The surface of glutaredoxin covered by this binder, a nanobody, combined the exposed side of a helix with a neighboring pair of strands and the turn between them. It offered acidic residues on the helix, greasy and polar patches on the strands, and a basic stretch towards the far edge. Every structure and every outcome described here was computed; none was measured, and whether any of these designs binds in reality is unknown. Residues are numbered sequentially along each chain.

Target, glutaredoxin (possibly one domain of it): MIKPKLLRHIRNGVKLLAEGNEYTCKQRGITKVGLFNKELPMRYFTKSPLTLVPAAEYYKDPEAARAKIKDALDLLVEEGYLTIRQHTESSFYYKPTLKVTSNDNDESAE
Starting binder: QVQLQESGGGLVQAGGSLRLSCAASGSISSKIQMGWYRQAPGKQREFVAISAGSLTKYAGSVKGRFTISRDNAKNTVYLQMNSLEPEDTAVYYCNVNDGYNEYWGQGTQVTVSA

The two are predicted to dock like this:
């Protein structure tokens, strides 16, 4: 059940990137690099983990919950919803593709 | 616009090896995602491998047997396929996706005989 929440969270990220408010983006975990390149850093997904993973599951094992988020992101890359780009040796960014922004199954994810 | 050309497919016996190549018509940053997908007859296209900078990821069915690599000077991505099995028989497609545009090659046939 994480995929519909993750897609909605990505679409909210697209709105934040389009609005371009640096302060709001920073509060949500979007770096200046991400804002400039219209990309979502891993921190955007892990800064508000309860948006993606139930609280009971998260507090039982936060590391496993973060791994579940990463695994779901990897599947979205495989499926073409996201592409991944290396920025530095240790930092990667996700760019939402047109599959996220033009996909008609948004309503089924709610 | 990027054009992709696959090569290196063919017929090979089970247990054998092949190396696929995909040449791009223009320069592609080593940090942007390139990858391989495959489609067997009667099946949907499935993920095989991707490379983006130092990141590589593989489908579970090929992990340990296939290796993706890149030669940025030649704008080429490779798929080294070892320990081939009949189930690897498919058309293999090269893919570049930079988030704005998605490019596919025409595909190269790989056939693995028992």
């Amino acid at each position: 059940m994480i995929k519909p929440k993750l897609l909605r969270h990505i679409r909210n990220g697209v709105k934040l990137l389009a609005e371009g408010n640096e302060y709001t983006c920073k509060q949500r975990g979007i770096t200046k690099v991400g804002l400039f390149n219209k990309e979502l850093p891993m921190r955007y997904f892990t800064k508000s983990p309860l948006t993606l993973v139930p609280a009971a599951e998260y507090y039982k094992d936060p590391e496993a919950a973060r791994a579940k988020i990463k695994d779901a992101l990897d599947l979205l890359v495989e499926e073409g919803y996201l592409t991944i780009r290396q920025h530095t040796e240790s930092s990667f960014y996700y760019k939402p593709t047109l599959k996220v922004t033009s996909n008609d199954n948004d309503e089924s994810a709610e | 616009q990027v054009q992709l050309q696959e090569s290196g497919g063919g017929l090979v016996q089970a247990g054998g090896s092949l190396r696929l190549s995909c040449a791009a018509s223009g320069s592609i940053s080593s940090k942007i995602q390139m990858g391989w997908y495959r489609q067997a007859p009667g099946k949907q296209r499935e993920f095989v491998a991707i490379s983006a900078g130092s990141l590589t990821k593989y489908a579970g069915s090929v992990k340990g047997r296939f290796t993706i690599s890149r030669d940025n000077a030649k704008n080429t991505v490779y798929l080294q396929m070892n320990s081939l099995e009949p189930e690897d028989t498919a058309v293999y497609y090269c893919n570049v996706n930079d988030g704005y545009n998605e490019y596919w090659g025409q595909g190269t046939q790989v056939t693995v005989s028992a």

In the starting model, the first binding loop (CDR1) lay along the strand at target Thr83 to Gln86. Binder Lys31 paired backbone to backbone with Gln86 and rested against it, while the side chain of Gln33 touched Thr83 and hydrogen-bonded to the backbone of Ile84. In CDR2, Ala52 and Leu55 covered Ile84, Leu55 also met Phe92, Ser54 hydrogen-bonded to Gln86 through both backbone and side chain, and Lys57 formed a salt bridge with Asp74. The framework residues Tyr37 and Phe47 met Glu78. In CDR3, Asn97 touched Thr83 and Tyr100 lay against Lys95. This design was the first reference; each variant below was built on the reference of its time.

### Variant 1: Asn97Pro

With Asn97Pro, the binder was predicted to bind the target more loosely than the reference, which was kept. Asn97, in CDR3, had rested against target Thr83. The variant's model was too uncertain for its contacts to be read. Proline restricts the backbone, which may have suited this loop poorly.

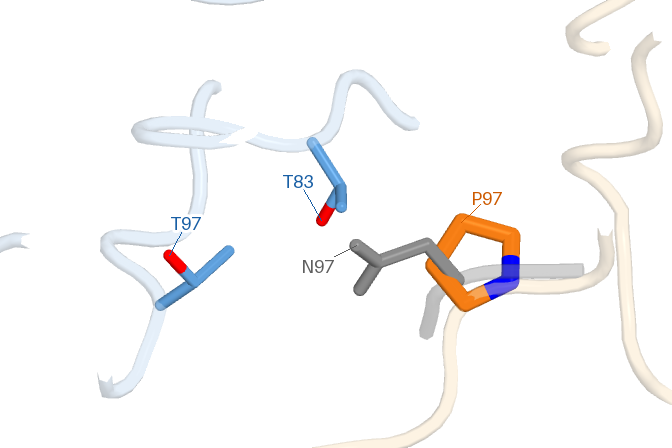
Close-up of Asn97Pro laid onto the earlier design's pose, with the old side chain in gray, the new one in orange, and target Thr83 and Thr97 in blue. The close-ups each come from a single predicted structure, whose polar contacts are dashed; the text follows the consensus of the predictions, so the two can differ.

### Variant 2: Gly99Asp

Following Gly99Asp, the binder was predicted to bind the target more weakly, and the reference stood. Gly99, in CDR3, had made only slight contact with target Thr83 and the stretch from Lys95 to Leu98. No dependable arrangement emerged for Asp99, so any attraction to Lys95 could not be confirmed. The added side chain may simply have been too bulky for the space.

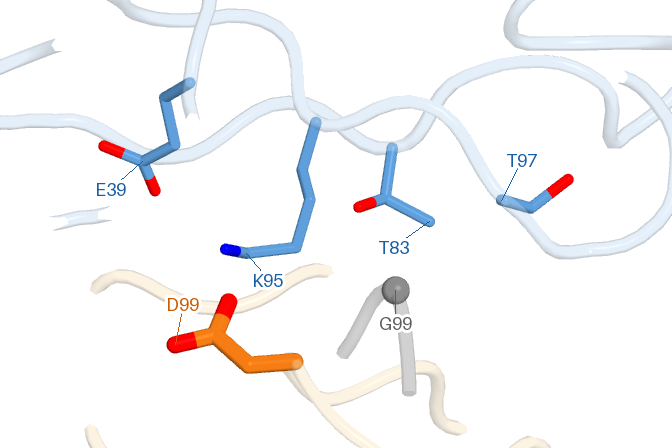
Close-up of Gly99Asp laid onto the earlier design's pose, with target Glu39, Thr83, Lys95 and Thr97.

### Variant 3: Lys31Thr/Ala52His/Ser54His

Computationally, the binder carrying Lys31Thr/Ala52His/Ser54His bound far less favorably than the reference, which was retained. Lys31 and Ser54 had both hydrogen-bonded to target Gln86, and Ala52 had covered Ile84. The new contacts could not be resolved. Two larger histidines in CDR2 may have crowded the strand, but the three substitutions were not separated.

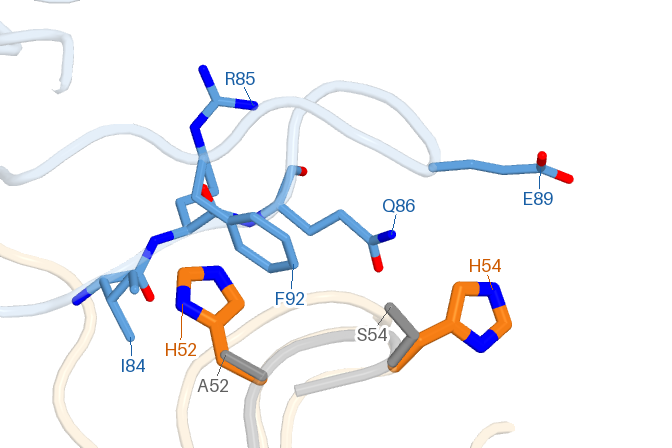
Close-up of Ala52His and Ser54His laid onto the earlier design's pose, with target Ile84, Arg85, Gln86, Glu89 and Phe92.

### Variant 4: Gly99Arg

With Gly99Arg, the binder was predicted to bind the target more loosely, so the reference did not change. In place of glycine's faint contacts, Arg99 formed a salt bridge with target Glu39 but also came close to Arg85, a like charge. Binder Ile32 now met Arg85, and the side chain of Glu102 met Thr97 and hydrogen-bonded to the backbone of Leu98, while Tyr100 lost Lys95. Repulsion from Arg85 may have offset some of these gains.

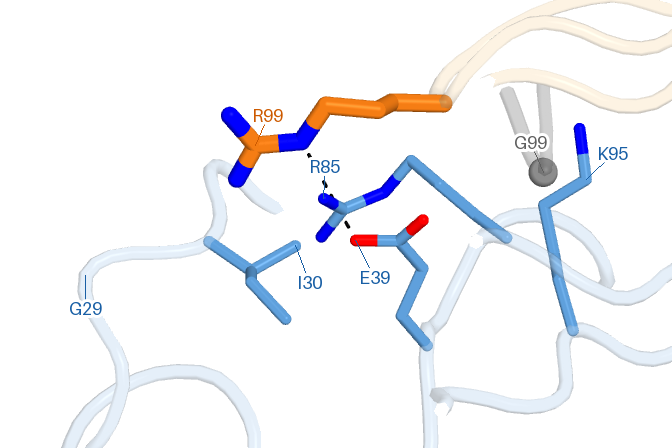
Close-up of Gly99Arg, with the old binder laid onto the new pose, and target Gly29, Ile30, Glu39, Arg85 and Lys95.

### Variant 5: Asn97Asp/Gly99Glu/Tyr100Phe

Following Asn97Asp/Gly99Glu/Tyr100Phe, the binder was predicted to bind the target much more weakly, and the reference was kept. Asn97 had touched target Thr83, Gly99 had only skimmed the surface, and Tyr100 had lain against Lys95. The model gave no reliable view of the replacements. The bulk added at position 99 may have contributed, though the combination hides each share.

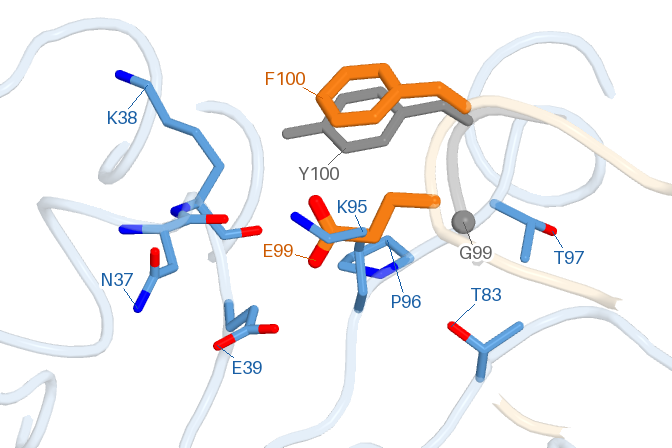
Close-up of Gly99Glu and Tyr100Phe laid onto the earlier design's pose, with target Asn37, Lys38, Glu39, Thr83, Lys95, Pro96 and Thr97.

### Variant 6: Ser54Asn/Leu55Tyr/Glu102Ile

Computationally, the binder carrying Ser54Asn/Leu55Tyr/Glu102Ile bound favorably compared with the reference, and it became the new reference. Asn54 kept its backbone hydrogen bond to target Gln86, while its side chain turned to the backbone of Glu89. Tyr55 still covered Ile84 and Phe92, and added packing and a hydrogen bond to Asp74. Binder Ile50 now met Val77; residue 102 had no steady contact before or after. Tyrosine, both aromatic and polar, plausibly suited this mixed patch, but the gain belongs to the set.

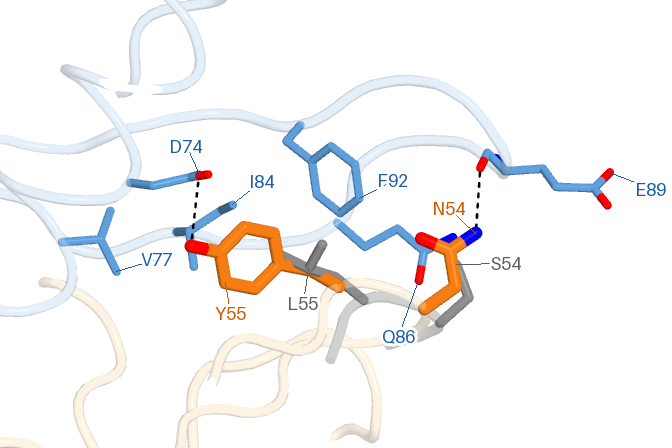
Close-up of Leu55Tyr and Ser54Asn, with target Asp74, Val77, Ile84, Gln86, Glu89 and Phe92.

### Variant 7: Ile32Arg

With Ile32Arg, the binder was predicted to bind the target more tightly, and this variant became the reference. Ile32, in CDR1, had only grazed target Arg85; Arg32 rested against it more fully, despite the like charges. The contacts do not explain the gain well, since the charges alone would argue against it.

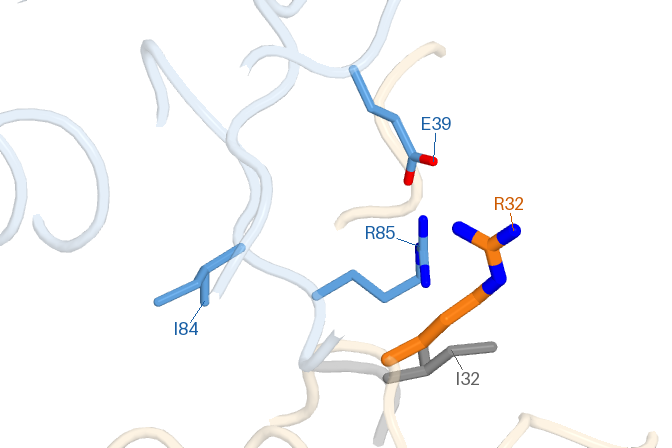
Close-up of Ile32Arg, with target Glu39, Ile84 and Arg85.

### Variant 8: Arg32Ile/Asp98Glu/Gly99Phe

Following Arg32Ile/Asp98Glu/Gly99Phe, the binder was predicted to bind the target much more weakly, leaving the reference in place. Ile32 still touched target Arg85, and residue 98 had no steady contact in either model. Phe99, where glycine had made no lasting contact, met Asn37 and Lys95 and hydrogen-bonded to Lys95 through its backbone. Gln33 also gained a backbone pairing with Ile84. The contacts had grown, so they do not account for the loss.

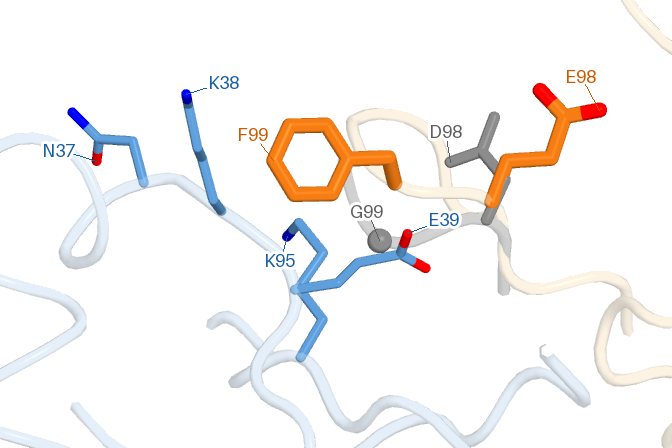
Close-up of Gly99Phe and Asp98Glu, with the old binder laid onto the new pose, and target Asn37, Lys38, Glu39 and Lys95.

### Variant 9: Lys31Arg/Asn54Ser/Tyr55Ser

Computationally, the binder carrying Lys31Arg/Asn54Ser/Tyr55Ser bound far less favorably than the reference, which was retained. Lys31 had paired with target Gln86, Asn54 had bridged Gln86 and Glu89, and Tyr55 had covered Asp74, Ile84 and Phe92. The variant's interface was left undefined. Serine is too small to replace tyrosine's aromatic surface, a likely part of the loss, although all three changes came together.

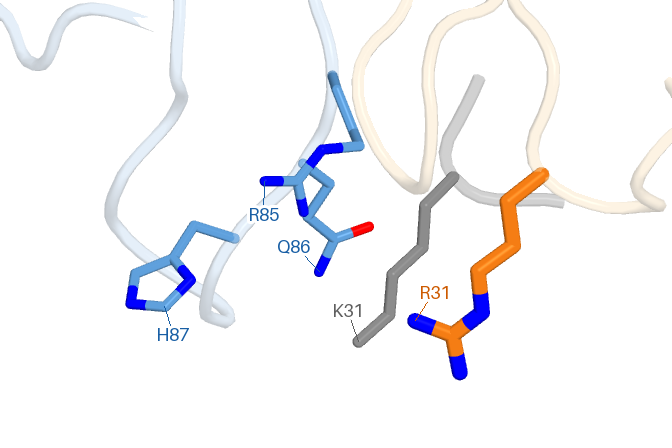
Close-up of Lys31Arg laid onto the earlier design's pose, with target Arg85, Gln86 and His87.

### Variant 10: Asn97Ala/Tyr100Gly/Asn101Asp

With Asn97Ala/Tyr100Gly/Asn101Asp, the binder was predicted to bind the target more tightly, and it became the reference. Ala97 still rested against target Thr83. Tyr100 had held no steady contact in the previous reference, and Gly100 only brushed Thr83 and residues 95 to 98; residue 101 stayed clear of the target throughout. The backbone of Gly99 gained a hydrogen bond to Thr83, and Arg32 no longer sat close to Arg85's charge. Smaller side chains may have let the loop settle closer, but the shares are unknown.

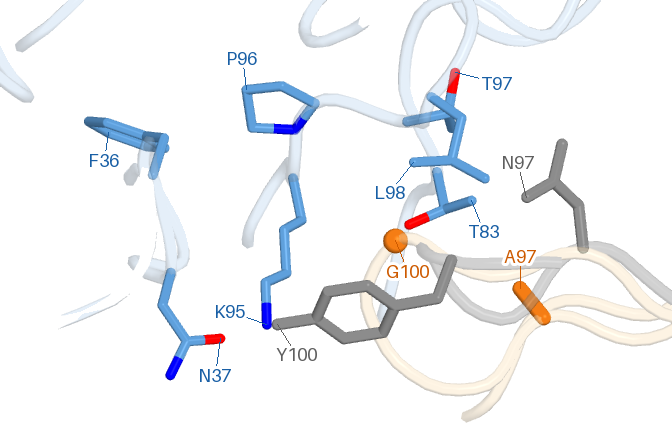
Close-up of Tyr100Gly and Asn97Ala, with target Phe36, Asn37, Thr83, Lys95, Pro96, Thr97 and Leu98.

### Variant 11: Gln33Ser/Tyr55His/Gly100Ala

Following Gln33Ser/Tyr55His/Gly100Ala, the binder was predicted to bind the target much more weakly, and the reference held. Gln33 had met target Thr83 and Ile84 and hydrogen-bonded to the backbone of Ile84; Tyr55 had covered Asp74, Ile84 and Phe92; Gly100 had made only passing contact. Their replacements could not be placed reliably. Serine's shorter side chain may have failed to reach as glutamine did, but the cause cannot be pinned to one position.

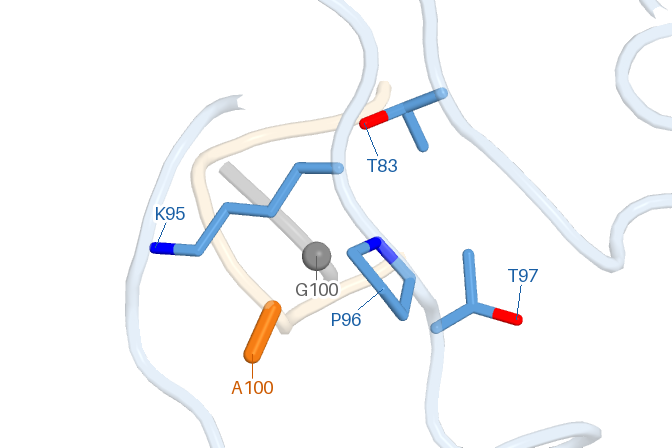
Close-up of Gly100Ala laid onto the earlier design's pose, with target Thr83, Lys95, Pro96 and Thr97.

### Variant 12: Ala52Ser/Asn54Ser/Gly100Asp

Computationally, the binder carrying Ala52Ser/Asn54Ser/Gly100Asp bound far less favorably than the reference, which was kept. Ser52 still covered target Ile84 and added a hydrogen bond to the backbone of Gln86. Ser54 kept Gln86 but gave up Glu89. Asp100 met Thr97 and Leu98, and binder Asp98 formed a salt bridge with Lys95 while nearing the like charge of Glu39. In exchange, Tyr37 lost Glu78, and both Ala97 and Ile102 lost Thr83. The new polar contacts may not have repaid those losses.

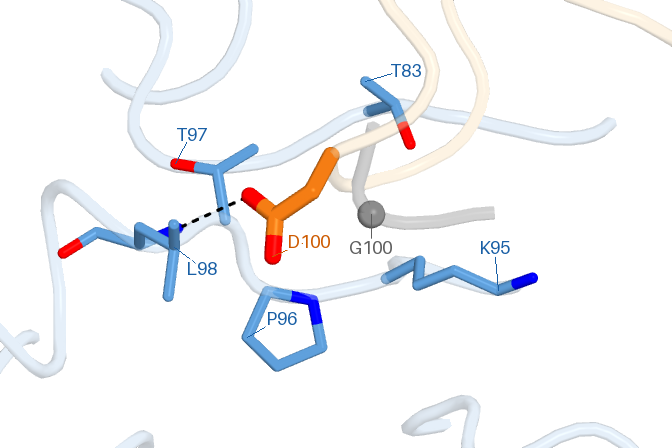
Close-up of Gly100Asp, with target Thr83, Lys95, Pro96, Thr97 and Leu98.

### Variant 13: Lys31Ile

With Lys31Ile, the binder was predicted to bind the target far more loosely, and the reference stayed. Lys31 had paired backbone to backbone with target Gln86 and rested against it; Ile31 kept no steady contact. Gln33 lost its packing on Ile84, Gly99 lost its hydrogen bond to Thr83, and Arg32 again neared Arg85, although Asn54 now touched Gln86. Greasy isoleucine was probably a poor match for polar Gln86.

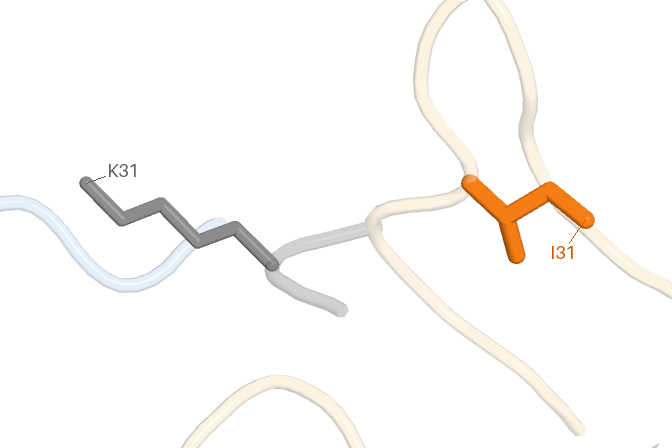
Close-up of Lys31Ile, with the old binder laid onto the new pose and no target residue near enough to be drawn.

### Variant 14: Lys31Arg/Ile50Gly/Gly99Glu

Following Lys31Arg/Ile50Gly/Gly99Glu, the binder was predicted to bind the target much more weakly, so the reference was unchanged. Lys31 had paired with target Gln86, Ile50 had packed against Val77, and the backbone of Gly99 had bonded to Thr83. What replaced these contacts remained unclear. Glycine has no side chain with which to cover Val77, a plausible contribution among three.

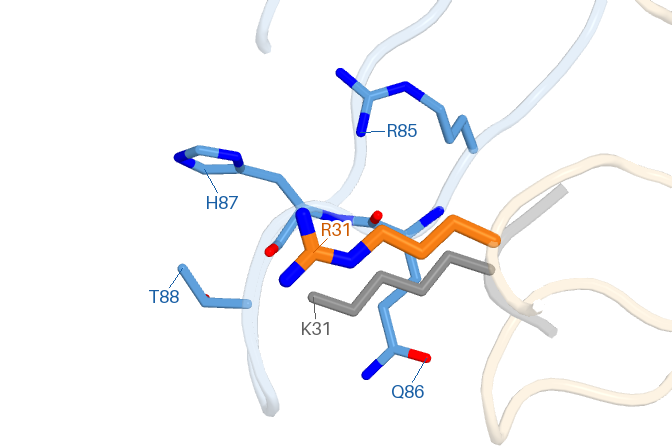
Close-up of Lys31Arg laid onto the earlier design's pose, with target Arg85, Gln86, His87 and Thr88.

### Variant 15: Arg32Ala/Asn54Ser/Gly100Tyr

Computationally, the binder carrying Arg32Ala/Asn54Ser/Gly100Tyr bound far less favorably than the reference, which was retained. Ala32, like Arg32 before it, made only slight contact, now with target Ile84 alone. Ser54 held Gln86 but not Glu89. Tyr100 reached Asn37 and Ile102 met Thr97, yet Gly99 lost its hydrogen bond to Thr83. Bulky tyrosine may have displaced the loop, though the other two changes could also have mattered.

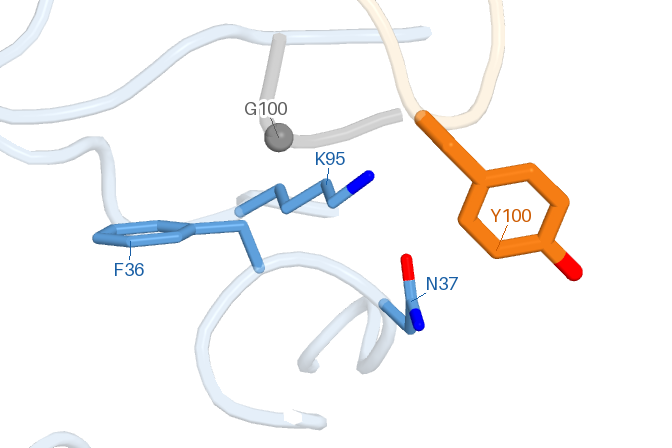
Close-up of Gly100Tyr, with the old binder laid onto the new pose, and target Phe36, Asn37 and Lys95.

### Variant 16: Tyr55Arg

With Tyr55Arg, the binder was predicted to bind the target far more loosely, and the reference was kept. Tyr55 had hydrogen-bonded to target Asp74 and covered Asp74, Ile84 and Phe92. Arg55 formed a salt bridge with Asp74 and still met Phe92, but lost Ile84 and came near the like charge of Lys70. Ile50 also lost Val77. The salt bridge apparently did not make up for the lost packing.

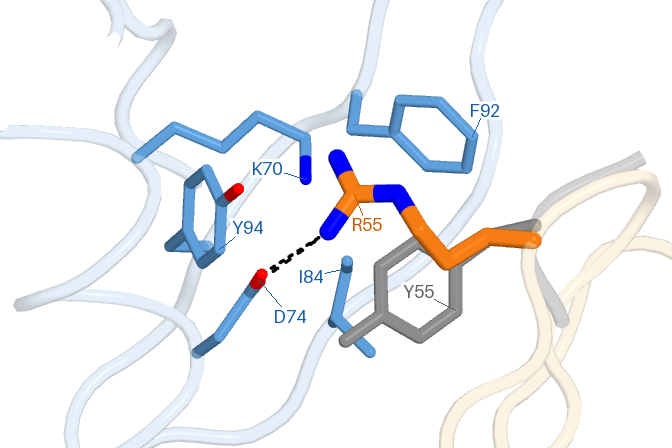
Close-up of Tyr55Arg, with target Lys70, Asp74, Ile84, Phe92 and Tyr94.

### The resulting design

The best design overall was the Asn97Ala/Tyr100Gly/Asn101Asp variant, which also carried Ile32Arg and Ser54Asn/Leu55Tyr/Glu102Ile. It was predicted to bind far more strongly than the starting binder.

Final binder: QVQLQESGGGLVQAGGSLRLSCAASGSISSKRQMGWYRQAPGKQREFVAISAGNYTKYAGSVKGRFTISRDNAKNTVYLQMNSLEPEDTAVYYCNVADGGDIYWGQGTQVTVSA

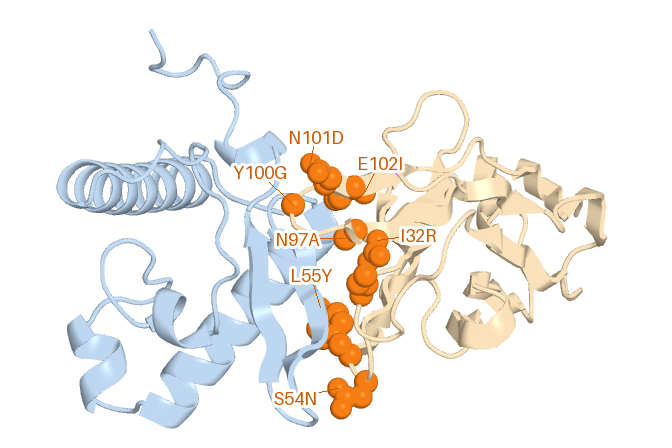
The whole final complex, with the target in pale blue, the binder in pale orange, and the side chains that differ from the start as orange spheres.

### What this target wants from a binder

The predictions favored a binder anchored on the target's strand from Thr83 to Gln86 and on the helix at Asp74 to Glu78. At position 31, lysine beside Gln86 was worth keeping: isoleucine alone was strongly unfavorable, while threonine and arginine failed only in combinations. Gln33 served Thr83 and Ile84, and its one replacement, serine, also came in a failed set.

Position 55 called for an aromatic side chain that can also hydrogen-bond. Tyrosine covered Asp74, Ile84 and Phe92, and arginine alone was much worse despite its salt bridge. Asparagine at 54, reaching Gln86 and Glu89, and isoleucine at 50, against Val77, looked supportive, but neither was tested alone. Arginine at 32 helped by itself, for reasons the contacts leave open.

In CDR3, the predictions favored small residues. At position 99, aspartate and arginine each did worse alone than glycine, and glutamate and phenylalanine appeared only in failed sets. Alanine at 97 and glycine at 100 arrived together in a favorable set, so their separate worth is uncertain; proline at 97 was unfavorable alone. The main things to avoid were bulk or charge at position 99, loss of the lysine at 31, and trading the packing of Tyr55 for a single salt bridge.